# A nanobody against the helices of FlgN

A lone tyrosine, surrounded by leucines, isoleucines and charged residues, marks this site on the bacterial flagellar protein FlgN.

Target sequence: MPEMLKPMRESIEREFERFQQMLRAQAELYRTLIGLAKKQAQKIAEKHIDGFIGVLEEKRTILQEIESIEVSSAPLRDAWESRSQLADEETRRRVRGLVDEIRRLLEELLELESNSQSELGHAKDLVEEQLRQVNAGPDAMRSYKGPVQCKPRFMNEIG

Starting nanobody: QVKLEESGGGSVQTGGSLRLTCAASGRTSSLYLMGWFRQAPGKEREFVSGISGGGTVLGYADSVKGRFTISRDNAKNTVDLQMNSLKPEDTAIYYCAASTSLLLRPSPSSMQYWGQGTQVTVSS

Computed backbone of the complex, before any changes:
Amino acid sequence: MPEMLKPMRESIEREFERFQQMLRAQAELYRTLIGLAKKQAQKIAEKHIDGFIGVLEEKRTILQEIESIEVSSAPLRDAWESRSQLADEETRRRVRGLVDEIRRLLEELLELESNSQSELGHAKDLVEEQLRQVNAGPDAMRSYKGPVQCKPRFMNEIG
Amino acid sequence: QVKLEESGGGSVQTGGSLRLTCAASGRTSSLYLMGWFRQAPGKEREFVSGISGGGTVLGYADSVKGRFTISRDNAKNTVDLQMNSLKPEDTAIYYCAASTSLLLRPSPSSMQYWGQGTQVTVSS
């Protein structure tokens, strides 16, 4: 850093500050997603299909915003990867801390989504077993259809 | 700043197995998403499997589920793809890919680093 002209050093420092701001915004969006994932898990446990679908719509909006941030921040991320050695130690620690926080949020989100997918699978299996028992009985009972439609497809759309 | 190098490709008969390894070197600590893509002749590059920095499997293409297993070793900076019960339609160039991206869904457009590819050929 001391070898650079002052105006160039200040421009690089402003670029790193913008990158940190983008990381903070991204972290907030992932925190929002975690809240929605917990709400989704509650709706699955309560078997509230309409509420569950509403949460999926909210999650899709937040995911679109996260993708927009990733696209717009790509030049700043590239600049950081190529020039981070020019940053002072405090700046490197702050960026590392933000990235580590986002990674922790991502792993928490992935665990929540995996648990919800497992719970939906168990609910589907239970309904199918109940239908199998009903269909093995009298013919009048065989006209009954399983009531709940939990679509694994919405989990694929989340990622 | 990151280099990816695939190994383990080759020719096998239908029903055979191969294990692909991707070794990452350089600034690997910045990588979060890693995965495998493949491109068959005349087709677009498609997602095969992905894995997060924490070791969570992000998915498998439907055509390979139950037959392929992805794993990651952060101490060795490697990602492996164990391919069992291989079929002729698995014939393709397999590419390792990695990204610093903090997204949950790997895609060809979201991956920053690519290996040179390794040929897998499955004969009848």

All structures and binding effects here come from computation, not measurement. Numbering is sequential along each chain, with no antibody scheme. Mutations are always in the binder and carry forward only when a candidate beats the incumbent, the best design so far.

Initially, the binder's CDR3 loop reaches that tyrosine, target Y30, and the nearby hydrophobic residues, while CDR1 and CDR2 hydrogen-bond to target R103 and E107.

## The polar rim

Candidate 1 changes S to E at position 29, S to Y at 52 and Q to R at 112. The S29 backbone bonds to target R103, S52 bonds to target E107, and Q112 grazes target R77, D78 and E81. Predicted binding places it far above the start, making it the incumbent.

The pose shifts: Y52 packs against target L110, R112 forms a salt bridge with target D78, and E29 has no steady partner. Binder S30 and Y32 release target R103, which binder L102 now touches. Added hydrophobic contact and charge pairing may both help, but neither is tested alone.

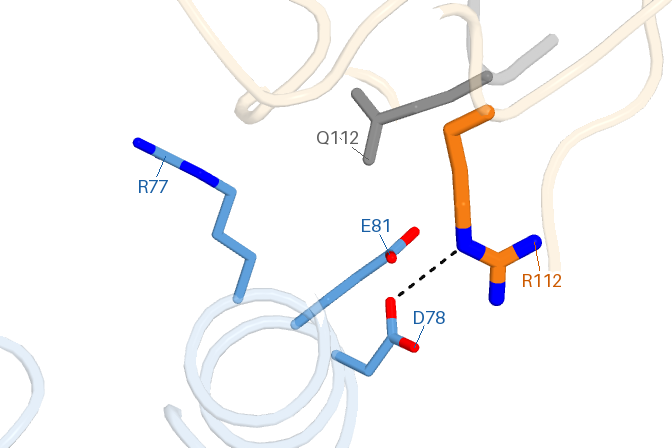
Q to R at 112 beside target R77, D78 and E81, with the old side chain gray, the new one orange and the target blue. Throughout, dashed lines are the polar contacts of just the one model drawn; the text counts only contacts that most of the models share.

Candidate 2 changes G to D at position 54, T to L at 56 and S to V at 101. G54 has no steady contact, T56 hydrogen-bonds to target E107, and S101 bonds to target E70 and touches R77. Compared with the incumbent, it shows a large predicted loss of affinity. No reliable pose emerges, so explanations are tentative: valine may crowd the loop, and leucine cannot hydrogen-bond through its side chain.

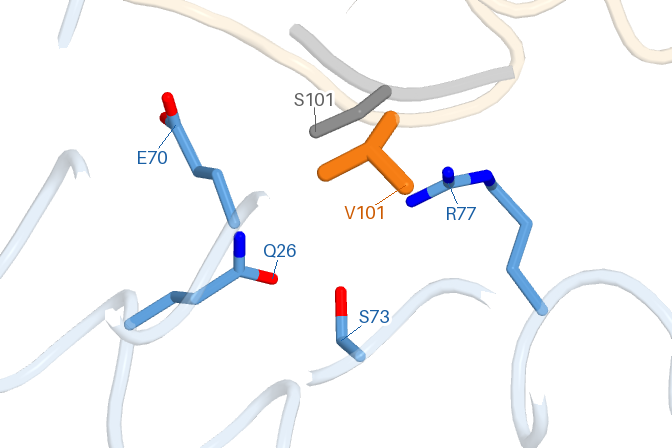
S to V at 101 near target Q26, E70, S73 and R77.

Candidate 3 changes T to N at position 56, S to D at 101 and R to V at 105. Besides the T56 and S101 contacts, this involves R105, which touches target L63 and pairs with E67. These mutations greatly impair predicted binding, leaving the pose uncertain. Removing a positive charge and adding a negative one probably suits the target's glutamates poorly.

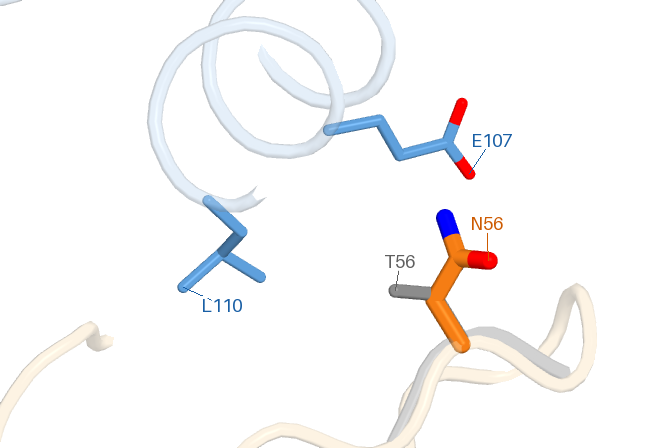
T to N at 56, overlaid on the incumbent's pose, with target E107 and L110.

## The hydrophobic patch and its neighbors

Candidate 4 changes L to V at position 102, R to N at 105 and R to Y at 112. Binder L102 rests against target I102, R103 and L106, and the arginines pair with target E67 and D78. The modelled interaction loses much of its strength and has no trustworthy pose. The neutral replacements cannot form salt bridges, and valine may underfill the leucine's space.

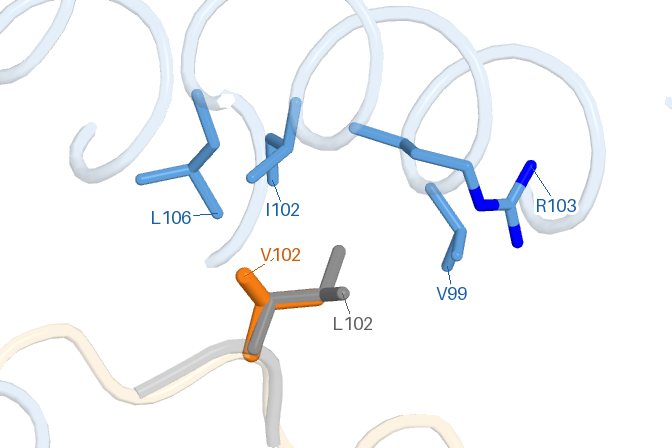
L to V at 102, overlaid on the incumbent's pose, with target V99, I102, R103 and L106.

Candidate 5 changes Y to F at position 32 and L to I at 104. Y32 touches target V99, while L104 nestles against target Y30, L106 and L109. The predicted consequence is much weaker binding, with no dependable pose. Isoleucine branches closer to the backbone than leucine and may fit poorly, though the lost tyrosine hydroxyl could also matter.

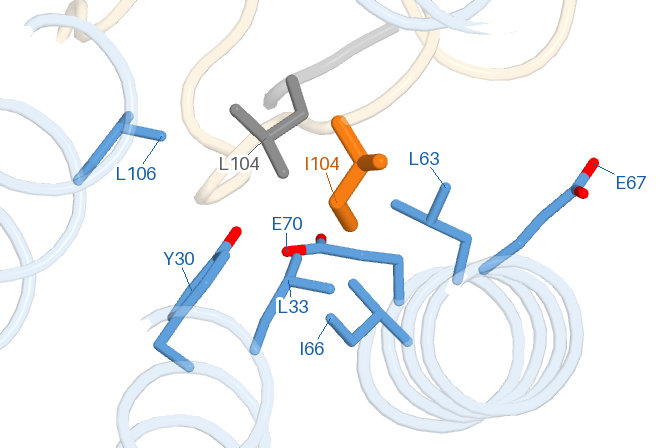
L to I at 104 among target Y30, L33, L63, I66, E67, E70 and L106.

Candidate 6 changes S to D at position 101, L to F at 102 and Y to D at 113. S101 bonds to target E70, L102 lies against target I102, R103 and L106, and Y113 packs against and hydrogen-bonds to target E81. Predicted binding falls far below the incumbent's, and the pose is unresolved. The aspartates may be repelled by the glutamates, and phenylalanine may be too bulky.

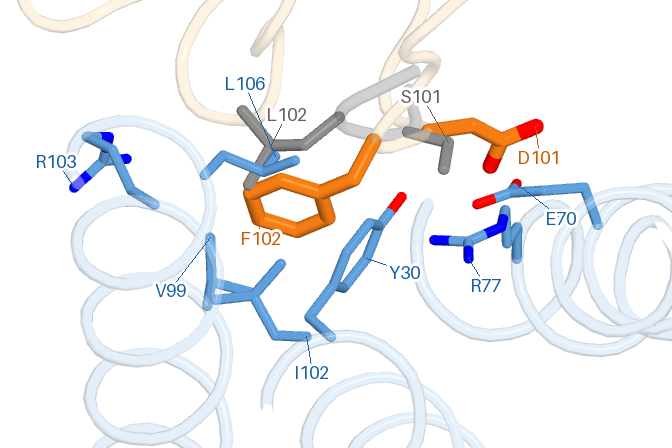
L to F at 102 and S to D at 101, overlaid on the incumbent's pose, with target Y30, E70, R77, V99, I102, R103 and L106.

Candidate 7 changes G to Y at position 54, which lacks a steady partner, and L to F at 104, which contacts target Y30, L106 and L109. It shows a large loss of computed affinity and cannot be placed reliably. A rigid ring may fit the patch less well than leucine, or the loop at 54 may need glycine's flexibility.

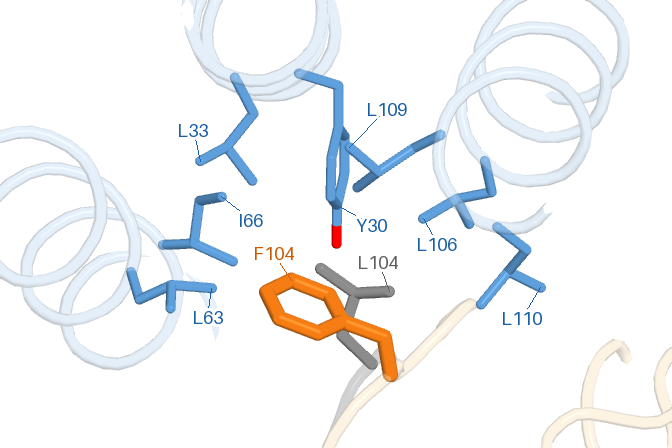
L to F at 104, overlaid on the incumbent's pose, with target Y30, L33, L63, I66, L106, L109 and L110.

Candidate 8 changes R to Q at position 27, T to I at 56 and L to S at 103. R27 brushes target S84, T56 bonds to target E107, and L103 leans on target E70. Together they severely impair predicted binding, with no clear pose. Isoleucine lacks threonine's hydroxyl, and serine probably covers less of E70 than leucine does.

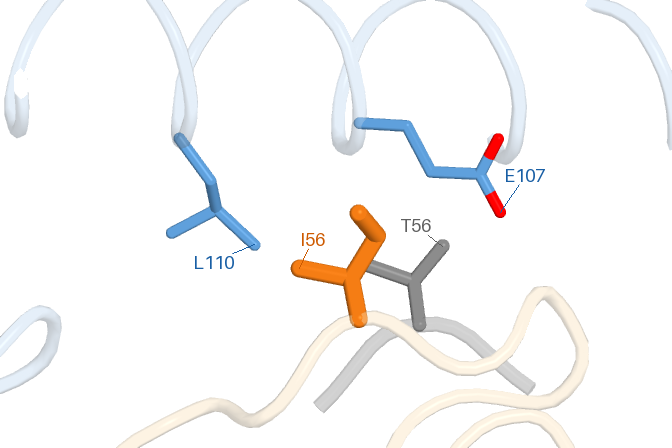
T to I at 56 beside target E107 and L110.

Candidate 9 changes Y to F at position 32, Y to I at 52 and L to Y at 104. The old residues touch target V99, L110 and the Y30 patch, respectively. The modelled interaction is weaker than the incumbent's.

F32 still touches target V99, I52 meets target L106 and E107, and binder L58 gains target L110. Y104 keeps the leucine's partners, adds target L63 and L110, and bonds through its backbone to target Y30. These broader contacts do not explain the loss.

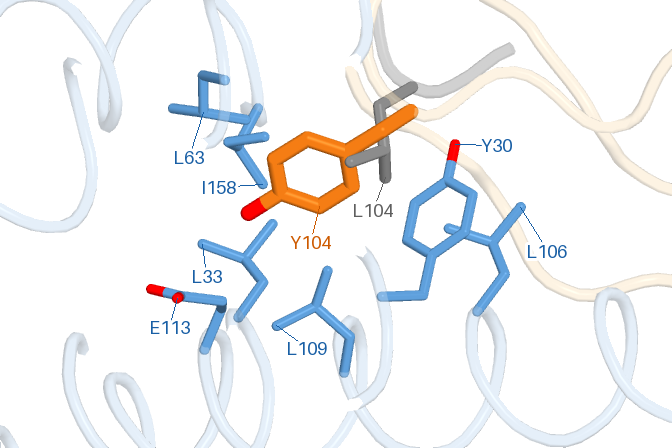
L to Y at 104 among target Y30, L33, L63, L106, L109, E113 and I158.

Candidate 10 changes S to G at position 101 and L to I at 102. S101 contacts target E70 and R77, while L102 packs against target I102, R103 and L106 and bonds through its backbone to target Y30. The predicted consequence is much stronger binding, and this becomes the incumbent.

G101 gives up the E70 bond and only skims R77. Binder I102 keeps the leucine's packing partners, but its backbone now bonds to target Q26. Binder L104 takes over the backbone bond to Y30, and Y52 packs against target L106. Glycine's flexibility may let the loop seat better, although isoleucine's shape could matter as much.

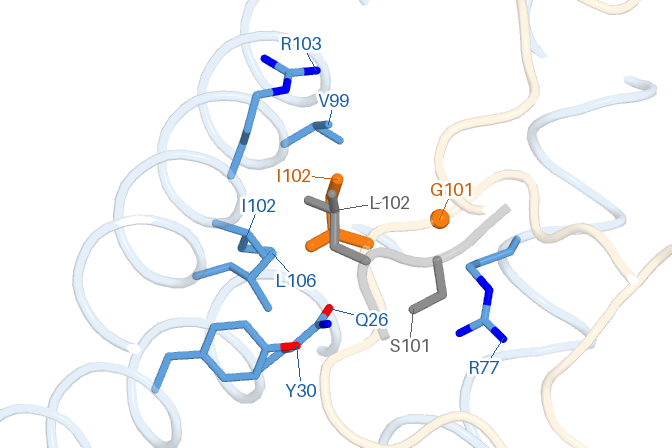
L to I at 102 and S to G at 101 with target Q26, Y30, R77, V99, I102, R103 and L106.

Candidate 11 changes Y to S at position 32, I to L at 102 and L to V at 104. Y32 touches target V99, binder I102 meets target I102, R103 and L106, and L104 contacts target Y30, I66, L106 and L109. Predicted binding ranks far below the incumbent's, with the pose in doubt. Leucine at 102 worked in earlier models, so the smaller residues at 32 and 104 are likelier causes.

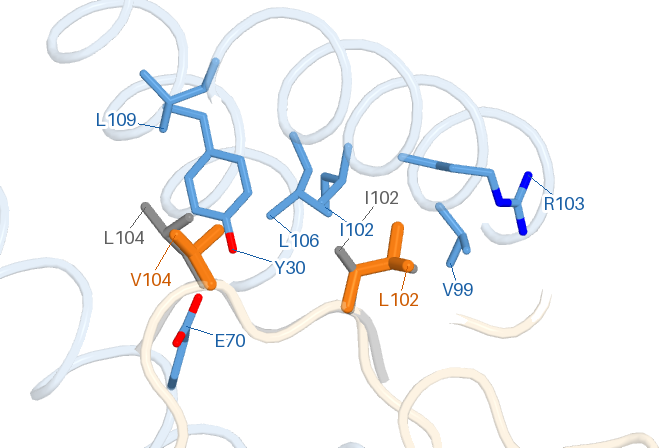
L to V at 104 and I to L at 102, overlaid on the incumbent's pose, with target Y30, E70, V99, I102, R103, L106 and L109.

## The flanking contacts

Candidate 12 changes Y to V at position 32, V to H at 57 and Y to F at 113. Y32 rests on target V99, V57 grazes target L110, and Y113 bonds to target E81. It shows a steep drop in predicted affinity and no convincing pose. Phenylalanine cannot donate the hydrogen bond to E81, and valine may not reach V99.

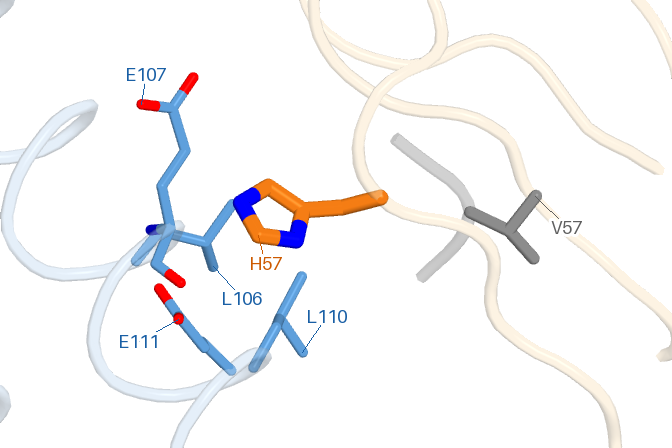
V to H at 57, overlaid on the incumbent's pose, with target L106, E107, L110 and E111.

Candidate 13 changes L to N at position 104, within the patch around target Y30, and P to T at 106, which brushes target E70. The pair greatly impairs computed binding, leaving the placement uncertain. Burying a polar amide among hydrophobic residues is probably costly, and losing proline may loosen the loop.

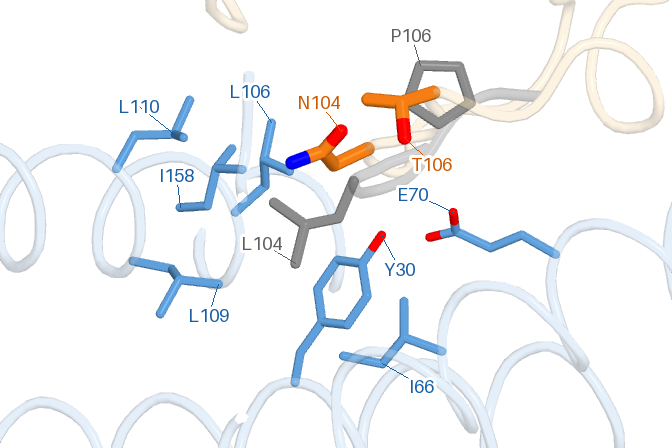
L to N at 104 and P to T at 106, overlaid on the incumbent's pose, with target Y30, I66, E70, L106, L109, L110 and I158.

Candidate 14 changes S to V at position 30, L to I at 58 and Y to F at 113. S30 and L58 only skim target E81 and L110, respectively, whereas Y113 hydrogen-bonds to E81. The predicted interaction is far weaker, with no settled pose. The other contacts being so light, suspicion falls again on the missing hydroxyl at 113.

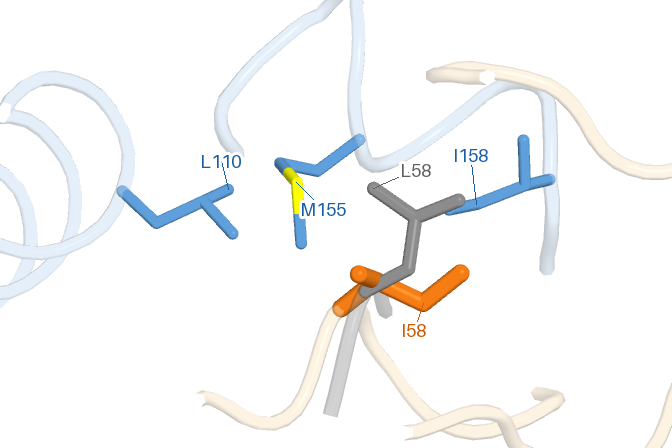
L to I at 58 near target L110, M155 and I158.

Candidate 15 changes Y to R at position 52, R to G at 112 and Y to L at 113. Y52 covers target L106, R112 forms salt bridges with target D78 and E81, and Y113 also holds E81. The expected consequence is greatly weakened binding, without a credible pose. The acidic pair probably loses its polar partners, while arginine brings charge to a hydrophobic contact.

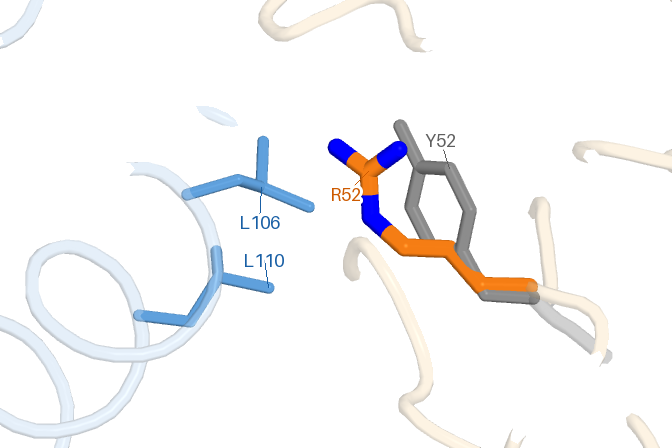
Y to R at 52, overlaid on the incumbent's pose, with target L106 and L110.

Candidate 16 changes L to S at position 104, in the patch around target Y30, and S to A at 109, which touches target V71. Predicted binding lands far below the incumbent's, and no pose is secure. Alanine should be tolerable beside a valine, so the space left by serine at 104 seems the likelier problem.

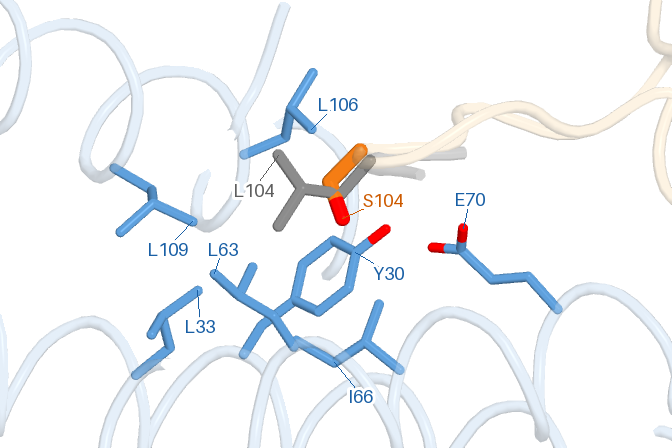
L to S at 104, overlaid on the incumbent's pose, with target Y30, L33, L63, I66, E70, L106 and L109.

Candidate 17 changes Y to F at position 32, Y to H at 52 and G to N at 59. The tyrosines touch target V99 and L106, respectively, and G59 grazes target G159. It shows a large predicted loss of affinity and an unreliable pose. Phenylalanine keeps the V99 contact in candidate 9, so poorer packing by histidine or backbone strain at 59 may be more responsible.

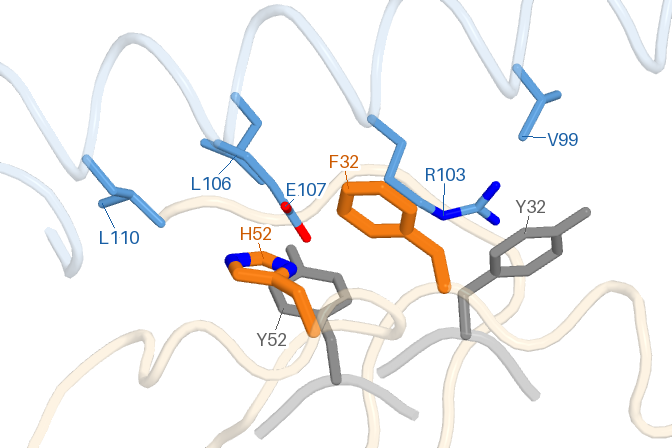
Y to F at 32 and Y to H at 52 with target V99, R103, L106, E107 and L110.

## What the site wants

Candidate 10 is the best design overall, with a confidently modelled interface and predicted binding far above the start. It carries E29, Y52, G101, I102 and R112.

Final sequence: QVKLEESGGGSVQTGGSLRLTCAASGRTESLYLMGWFRQAPGKEREFVSGIYGGGTVLGYADSVKGRFTISRDNAKNTVDLQMNSLKPEDTAIYYCAASTGILLRPSPSSMRYWGQGTQVTVSS

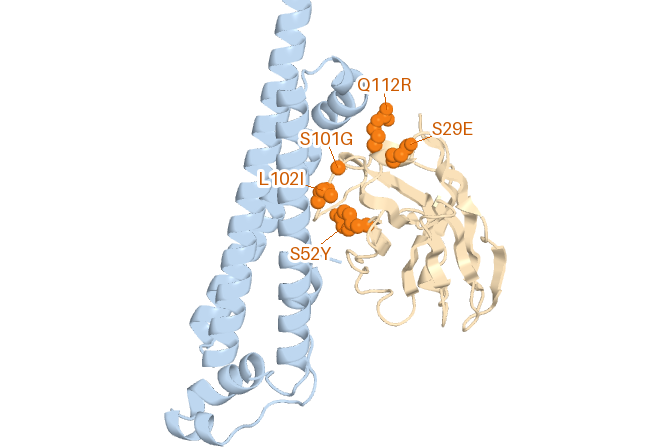
The final complex, with the target pale blue, the binder pale orange and side chains that differ from the start as orange spheres.

The predictions favor a CDR3 that fills the hydrophobic patch with aliphatic side chains: isoleucine at binder 102 against target I102, R103 and L106, and leucine at 104 against target Y30, I66, L106 and L109. Glycine at 101 may help their backbones bond to target Q26, Y30 and E70. Tyrosines at binder 32 and 52 cover target V99 and L106.

Along the acidic rim, the predictions favor arginine at binder 105 for target E67, arginine at 112 for target D78 and E81, and tyrosine at 113 to hydrogen-bond to E81.

They disfavor aspartate near these acids, removal of the arginines or the hydroxyl at 113, and every tested replacement of L104, whether smaller, polar, aromatic or differently branched. Because mutations always arrive in groups, each preference remains an inference.